Reading a nanobody's interface with a CdiI immunity protein

Our starting design is a nanobody of 124 residues, which lays its CDR3 loop across a patch of acidic and aromatic side chains. That patch belongs to our target, a CdiI immunity protein domain-containing protein from Enterobacterales. Every structure and binding effect here is computed rather than measured.

The target sequence is: MKTNYCILGNNYHIENVENIYDEISALDFNKTELEEVTRLDEDLFQLALNDGVVVDIGWYPSFEEGGEFIIQMIQNSDWDHPIIKISSGWDKNELIEKLNIVLEQLPFCLKS

The starting nanobody is: QVQLQESGGGLVQAGGSLRLSCTTSGRTRMIYALSWFRQAPGEEREFVGAIIVSSGETYYADSVKGRFTISRDNAKNTFYLQMNSLKTEDTAVYYCAALRLERPPDSPLYYSYWGQGTQVTVSS

Computed backbone of the complex, before any changes:
Amino acid sequence: MKTNYCILGNNYHIENVENIYDEISALDFNKTELEEVTRLDEDLFQLALNDGVVVDIGWYPSFEEGGEFIIQMIQNSDWDHPIIKISSGWDKNELIEKLNIVLEQLPFCLKS
Amino acid sequence: QVQLQESGGGLVQAGGSLRLSCTTSGRTRMIYALSWFRQAPGEEREFVGAIIVSSGETYYADSVKGRFTISRDNAKNTFYLQMNSLKTEDTAVYYCAALRLERPPDSPLYYSYWGQGTQVTVSS
Repeated sequence: MKTNYCILGNNYHIENVENIYDEISALDFNKTELEEVTRLDEDLFQLALNDGVVVDIGWYPSFEEGGEFIIQMIQNSDWDHPIIKISSGWDKNELIEKLNIVLEQLPFCLKS
Repeated sequence: QVQLQESGGGLVQAGGSLRLSCTTSGRTRMIYALSWFRQAPGEEREFVGAIIVSSGETYYADSVKGRFTISRDNAKNTFYLQMNSLKTEDTAVYYCAALRLERPPDSPLYYSYWGQGTQVTVSS
């Protein structure tokens, strides 16, 4: 069973992954927001664990310069009351830092 | 990316029926839900109904339950809104939308992909 994932250039050990969708690692942060804008939709990243935890990242508003990444941790499909909801601007290091804050809440996630 | 195009709008008498179509194209393989929303002048966009692609399960707003039915034709990359027993309150621009990742299908905030809209006018 796969437990090693490369996300935004960092390696993570994550157990009990049911599904992962990762289009956020393919973004080129050396480009401007405008240059990447056609890839900046709300469906950039979703990690679903077997216990009903979801980590979700999208860009809001879709396809617009001046938007932001929204990172959410959802439990048991309760999207009205996320455990964590934080935002990141167009900066790879900021995004990684904010994602790590969220991933550190998972019981079986280790950053390598 | 996903492109959506509505068709089938028009003028109809109250009590009548109308069928809207939405064709999807582009990168359609990983769609979680296909939905209809509507917007009347001066109001916010309102959920009408959705179909979950993998299960075929449908959901409807209370205001349209029993009158509206969503269906899909996978061979044509098209889904439909059959509207029966139409009321003047159903007058709106109707939008189809696509949701790629599992999120609540009745929230317009989570949809990146929208059609341009088709006008439905129900006259008394």

Numbering runs sequentially along each chain, without an antibody scheme. In the binder, residues 100 to 104 run from the target's Y21 and D43 across to its W79, while residues 110 to 113 meet the target's W79, E42, D41 and F63. This design is our first reference, and any variant that beats the reference takes its place.

We begin with L to H at position 101, and the prediction is that this variant binds much less strongly. The binder's leucine nestles against the target's Y21, D43 and Q46. With histidine there is no reliable placement of the binder, which suggests that a polar ring is a poor substitute for that hydrocarbon packing.

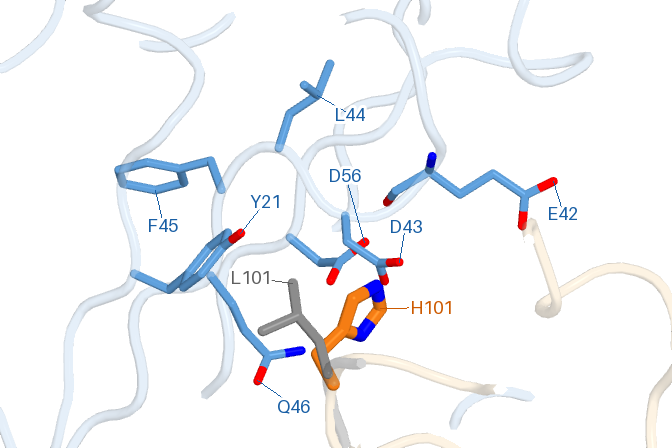
L to H at position 101 is overlaid on the reference pose, with the old side chain gray, the new one orange, and target residues including Y21, D43 and Q46 blue. The close-ups each come from a single predicted structure, whose polar contacts are dashed; the text goes by what most predictions agree on, which may be fewer bonds.

Here is the call for R to F at position 103: predicted binding is sharply down. Arginine makes salt bridges to the target's D43 and D56, hydrogen bonds to its E42 backbone and leans on its W79. Phenylalanine yields no dependable pose, plausibly because it offers this acidic site neither a charge nor a hydrogen bond.

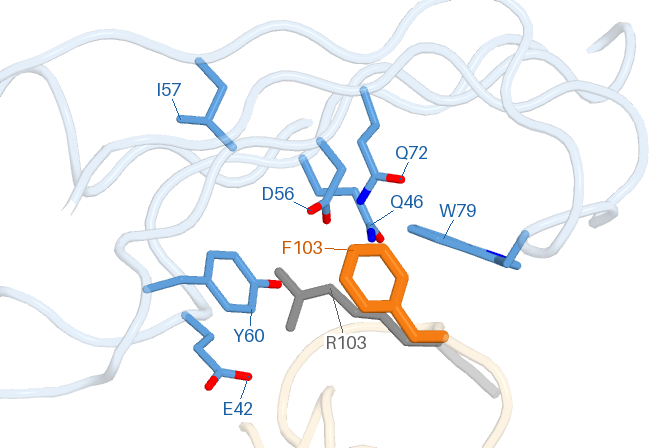
R to F at position 103 is overlaid on the reference pose, near target E42, D56 and W79.

Next come R to K at position 100, L to Y at 109 and S to D at 112. The computed verdict is an impaired binder. In the reference, R100 rests on target D43, L109 grazes target E42 and Y60, and S112 bonds to the target's E42 backbone. The variant's pose is uncertain. Aspartate may be unwelcome among the target's acids, but we cannot separate the three mutations.

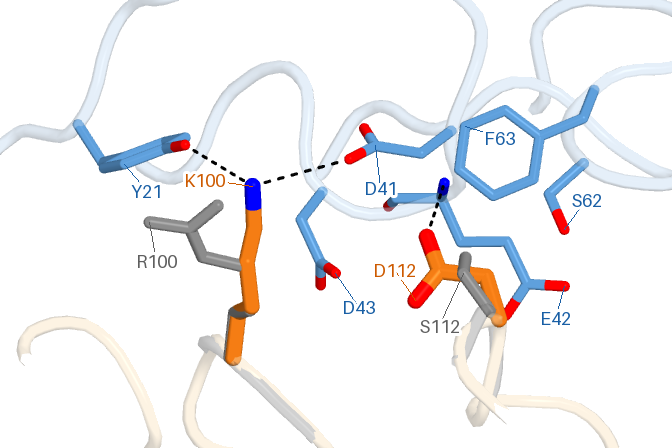
S to D at position 112 and R to K at 100 appear with target D41, E42, D43 and F63.

Introducing Y to W at position 110 increases the predicted affinity. Both rings lie against the target's W79, and the larger indole probably gives it more surface to meet. Elsewhere, the binder's M30 gains contact with target Y21. We carry W110 forward in the new reference.

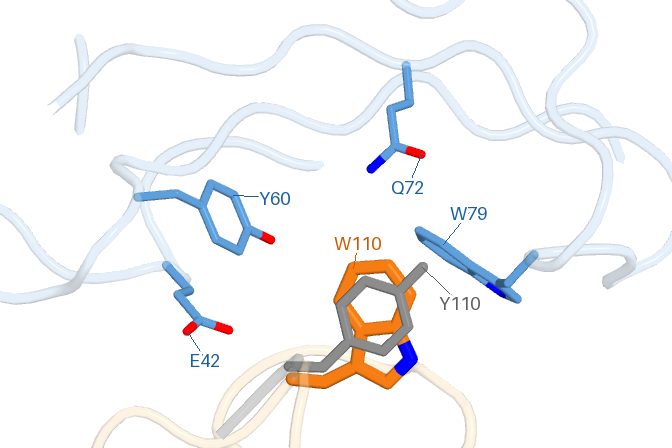
Y to W at position 110 is shown with target Y60 and W79.

With E to D at position 102, W to Y at 110 and Y to F at 111, predicted affinity goes far down. The reference bonds to target Q46 through the backbone of its E102, meets target W79 with W110, and just brushes target E42 with Y111. The variant cannot be placed reliably. Giving up tryptophan probably contributes, but each mutation's share is unknown.

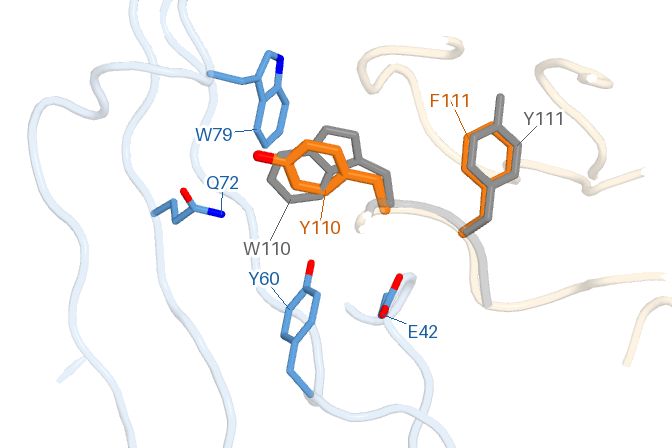
W to Y at position 110 and Y to F at 111 appear with target E42, Y60 and W79.

The variant with R to K at position 103 is expected to bind less strongly. Lysine keeps the salt bridges to target D43 and D56, the bond to the E42 backbone and the contact with W79. It even adds a hydrogen bond to target Y60, so the contacts don't explain the loss.

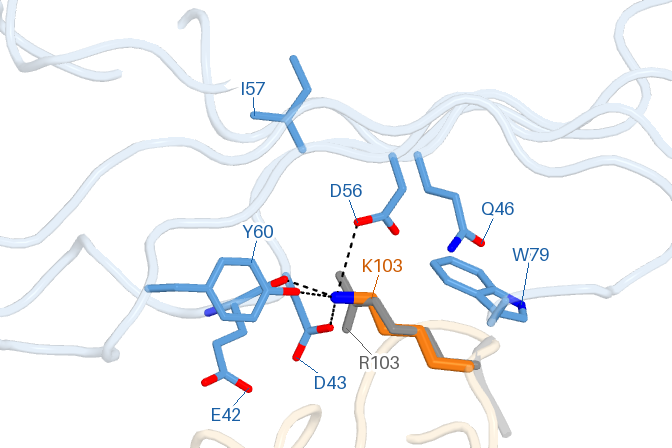
R to K at position 103 is shown among target D43, D56, Y60 and W79.

For R to H at position 100, R to F at 103 and P to F at 104, the call is that modelled binding is far down. The original residues touch the target's E42, D43, D56 and W79, whereas the variant has no trustworthy pose. F103 has already done badly alone, so we learn little about its companions.

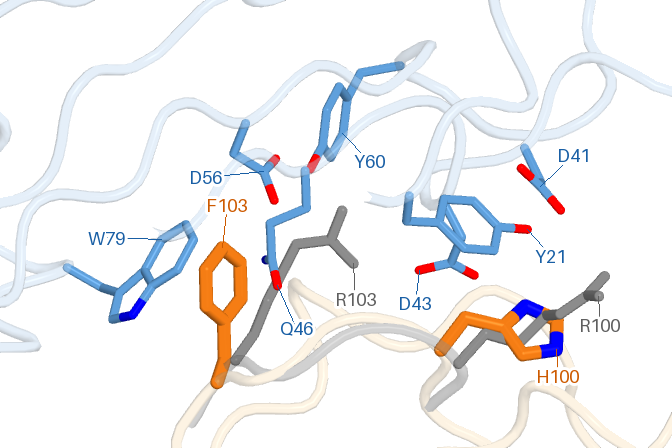
R to F at position 103 and R to H at 100 are overlaid on the reference pose, near target D43, D56 and W79.

Now take Y to N at position 113. The predicted verdict is a greatly impaired binder. Tyrosine hydrogen bonds to the target's D41 and presses against both D41 and F63. Asparagine only skims F63, and the neighbouring binder S112 rearranges its bonding to target E42. A small polar group apparently lacks the reach and surface needed here.

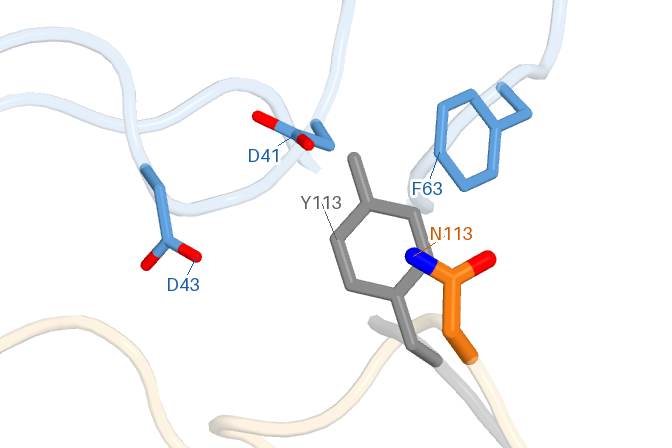
Y to N at position 113 is shown with target D41, D43 and F63.

Introducing L to R at position 109, W to Y at 110 and S to R at 112 greatly decreases the computed affinity. The binder's R112 gains a salt bridge to target D41, and its R100 reaches target Y21. But serine's hydrogen bonds to target E42 and S62 disappear, R109 and Y110 scarcely reach target D80 and W79 respectively, and the binder's Y113 loses its hold on D41 and F63. One new salt bridge seems poor compensation.

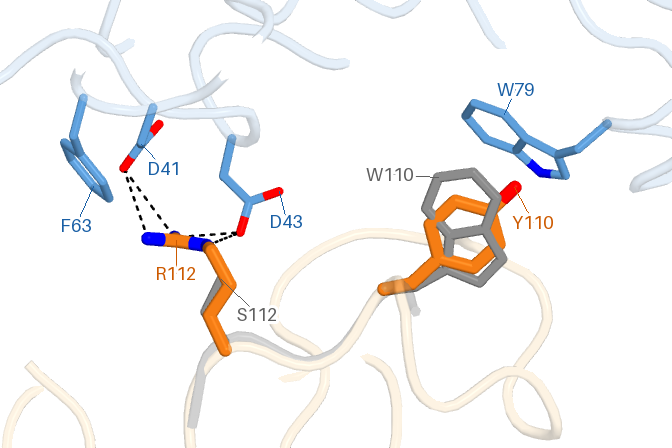
S to R at position 112 and W to Y at 110 appear near target D41, F63 and W79, with the old binder overlaid on the new pose.

For S to R at position 112 alone, predicted affinity drops steeply. Serine sits against the target's F63 while bonding to its S62 and its E42 backbone. Arginine leaves the pose unresolved. It is probably too bulky for this spot, however attractive the nearby acids look.

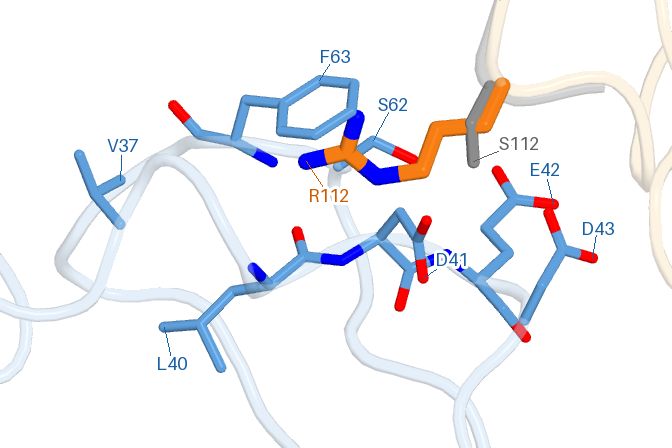
S to R at position 112 is overlaid on the reference pose, among target D41, E42, S62 and F63.

The variant with R to K at position 100 is predicted to bind more strongly. Lysine retains arginine's contact with target D43, and adds a hydrogen bond to target Y21 and a salt bridge to target D41. The charge is unchanged, so the gain probably comes from how the compact amine fits. K100 joins W110 in the reference.

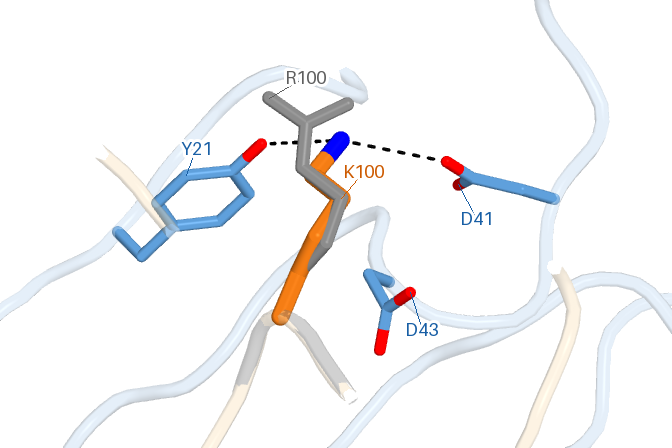
R to K at position 100 is shown with target Y21, D41 and D43.

Here is the call for Y to M at position 113: computed binding is down a long way. Methionine is hydrophobic, but it has no ring to set against target F63 and no hydroxyl for target D41, and no convincing pose emerges. Taken with asparagine, this suggests that the site wants both features of tyrosine.

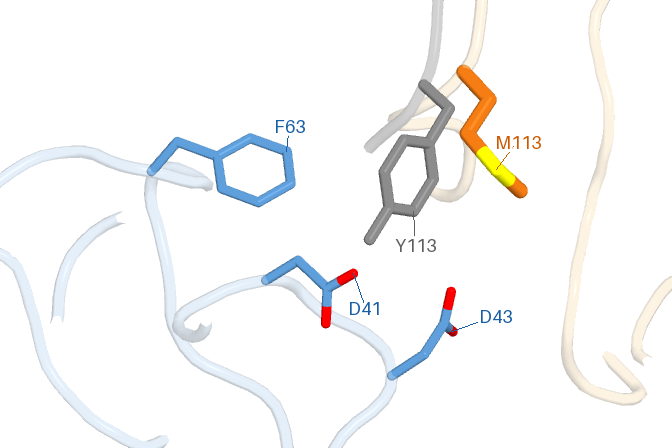
Y to M at position 113 is shown with target D41, D43 and F63.

We turn to Y to T at position 111, where the modelled verdict is a much weaker binder. The backbone hydrogen bond to target E42 survives, and the binder's R103 even gains packing against target E42 and D43. These contacts don't account for the result. Perhaps tyrosine helps to shape the loop.

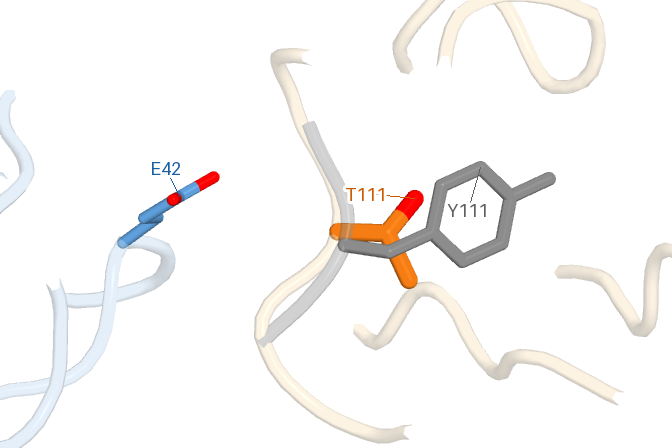
Y to T at position 111 is shown beside target E42.

Introducing Y to H at position 111 lowers the expected affinity greatly. This time the backbone bond to target E42 fades to a glancing contact, and the binder's S112 loses its packing against target D41. Keeping a ring at this position is apparently not enough.

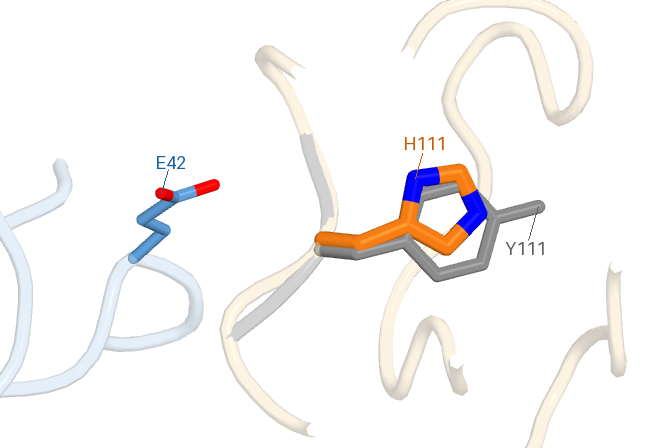
Y to H at position 111 is shown beside target E42.

With L to I at position 101, predicted affinity falls sharply. Both isomers touch the target's Y21, D43 and Q46, so the contacts offer no explanation. Together with histidine, this suggests that leucine's particular shape matters, since isoleucine is similarly hydrophobic but branches closer to the backbone.

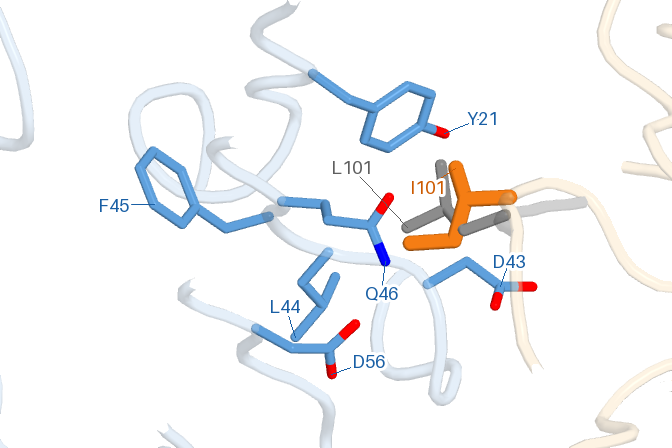
L to I at position 101 is shown among target Y21, D43 and Q46.

The variant with K to L at position 100 is expected to bind less strongly. Leucine still rests against target D43, but loses the hydrogen bond to Y21 and the salt bridge to D41. Arginine lacks those same links, which supports the idea that they give lysine its advantage.

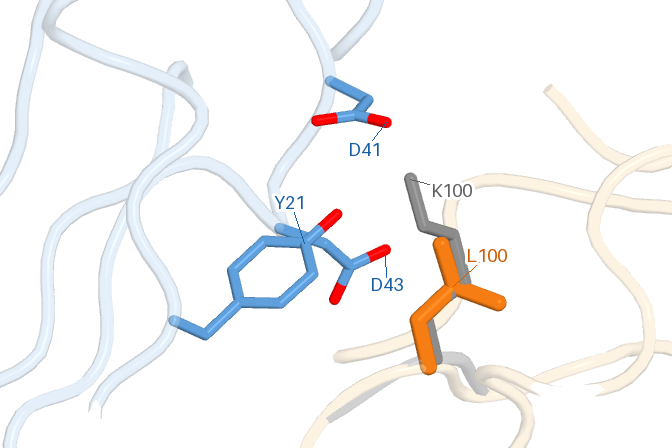
K to L at position 100 is shown with target Y21, D41 and D43.

For R to D at position 29, R to K at 103 and L to E at 109, the call is that predicted binding is up. Position 29, in CDR1, has no lasting target contact before or after. K103 keeps arginine's partners, E109 grazes target E42 and Y60 as leucine does, and the binder's Y111 loses its backbone bond to E42. The contacts don't explain the gain. K103 alone does worse in an earlier reference, and we can credit no single mutation, so all three go forward together.

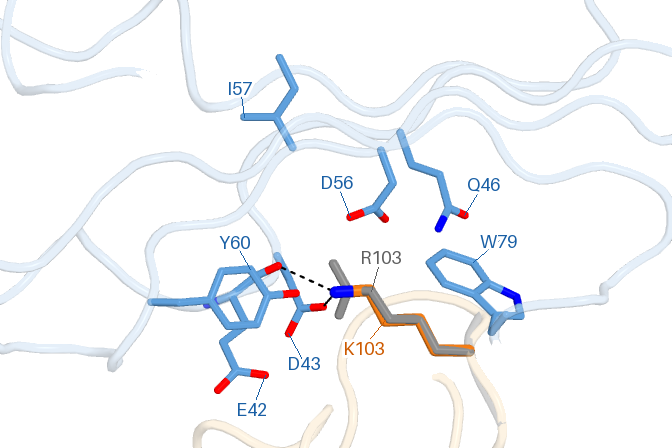
R to K at position 103 is shown with target E42, D43, D56 and W79.

That variant is our best overall, with predicted binding far better than the start. It carries D29, K100, K103, E109 and W110. Its confidently modelled interface also draws on CDR1, where R27 forms a salt bridge to target E23 and M30 meets target Y21.

The final sequence is: QVQLQESGGGLVQAGGSLRLSCTTSGRTDMIYALSWFRQAPGEEREFVGAIIVSSGETYYADSVKGRFTISRDNAKNTFYLQMNSLKTEDTAVYYCAALKLEKPPDSPEWYSYWGQGTQVTVSS

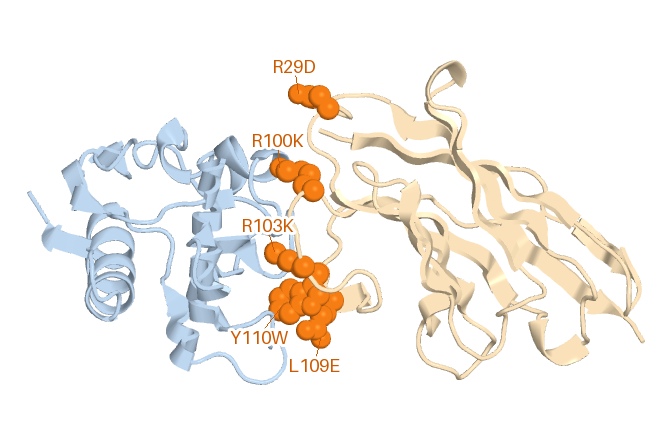
The whole final complex shows the target in pale blue and the binder in pale orange, with side chains that differ from the start as orange spheres.

So what does this target want? The predictions favor well-placed positive charges in CDR3: lysine at 100 for the target's D41 and Y21, and a basic residue at 103 for its D43 and D56. Arginine wins the direct comparison at 103, although lysine serves in the best combination. Around those charges, they favor leucine at 101, tryptophan at 110 against target W79, a small serine at 112 by the target's E42 backbone, and tyrosines at 111 and 113, the latter spanning target D41 and F63.

The predictions argue against a neutral ring at 103, a bulky arginine at 112, and smaller substitutes for either tyrosine. They also caution us about swaps that look conservative, because at 101 even leucine's own isomer carries a large predicted cost.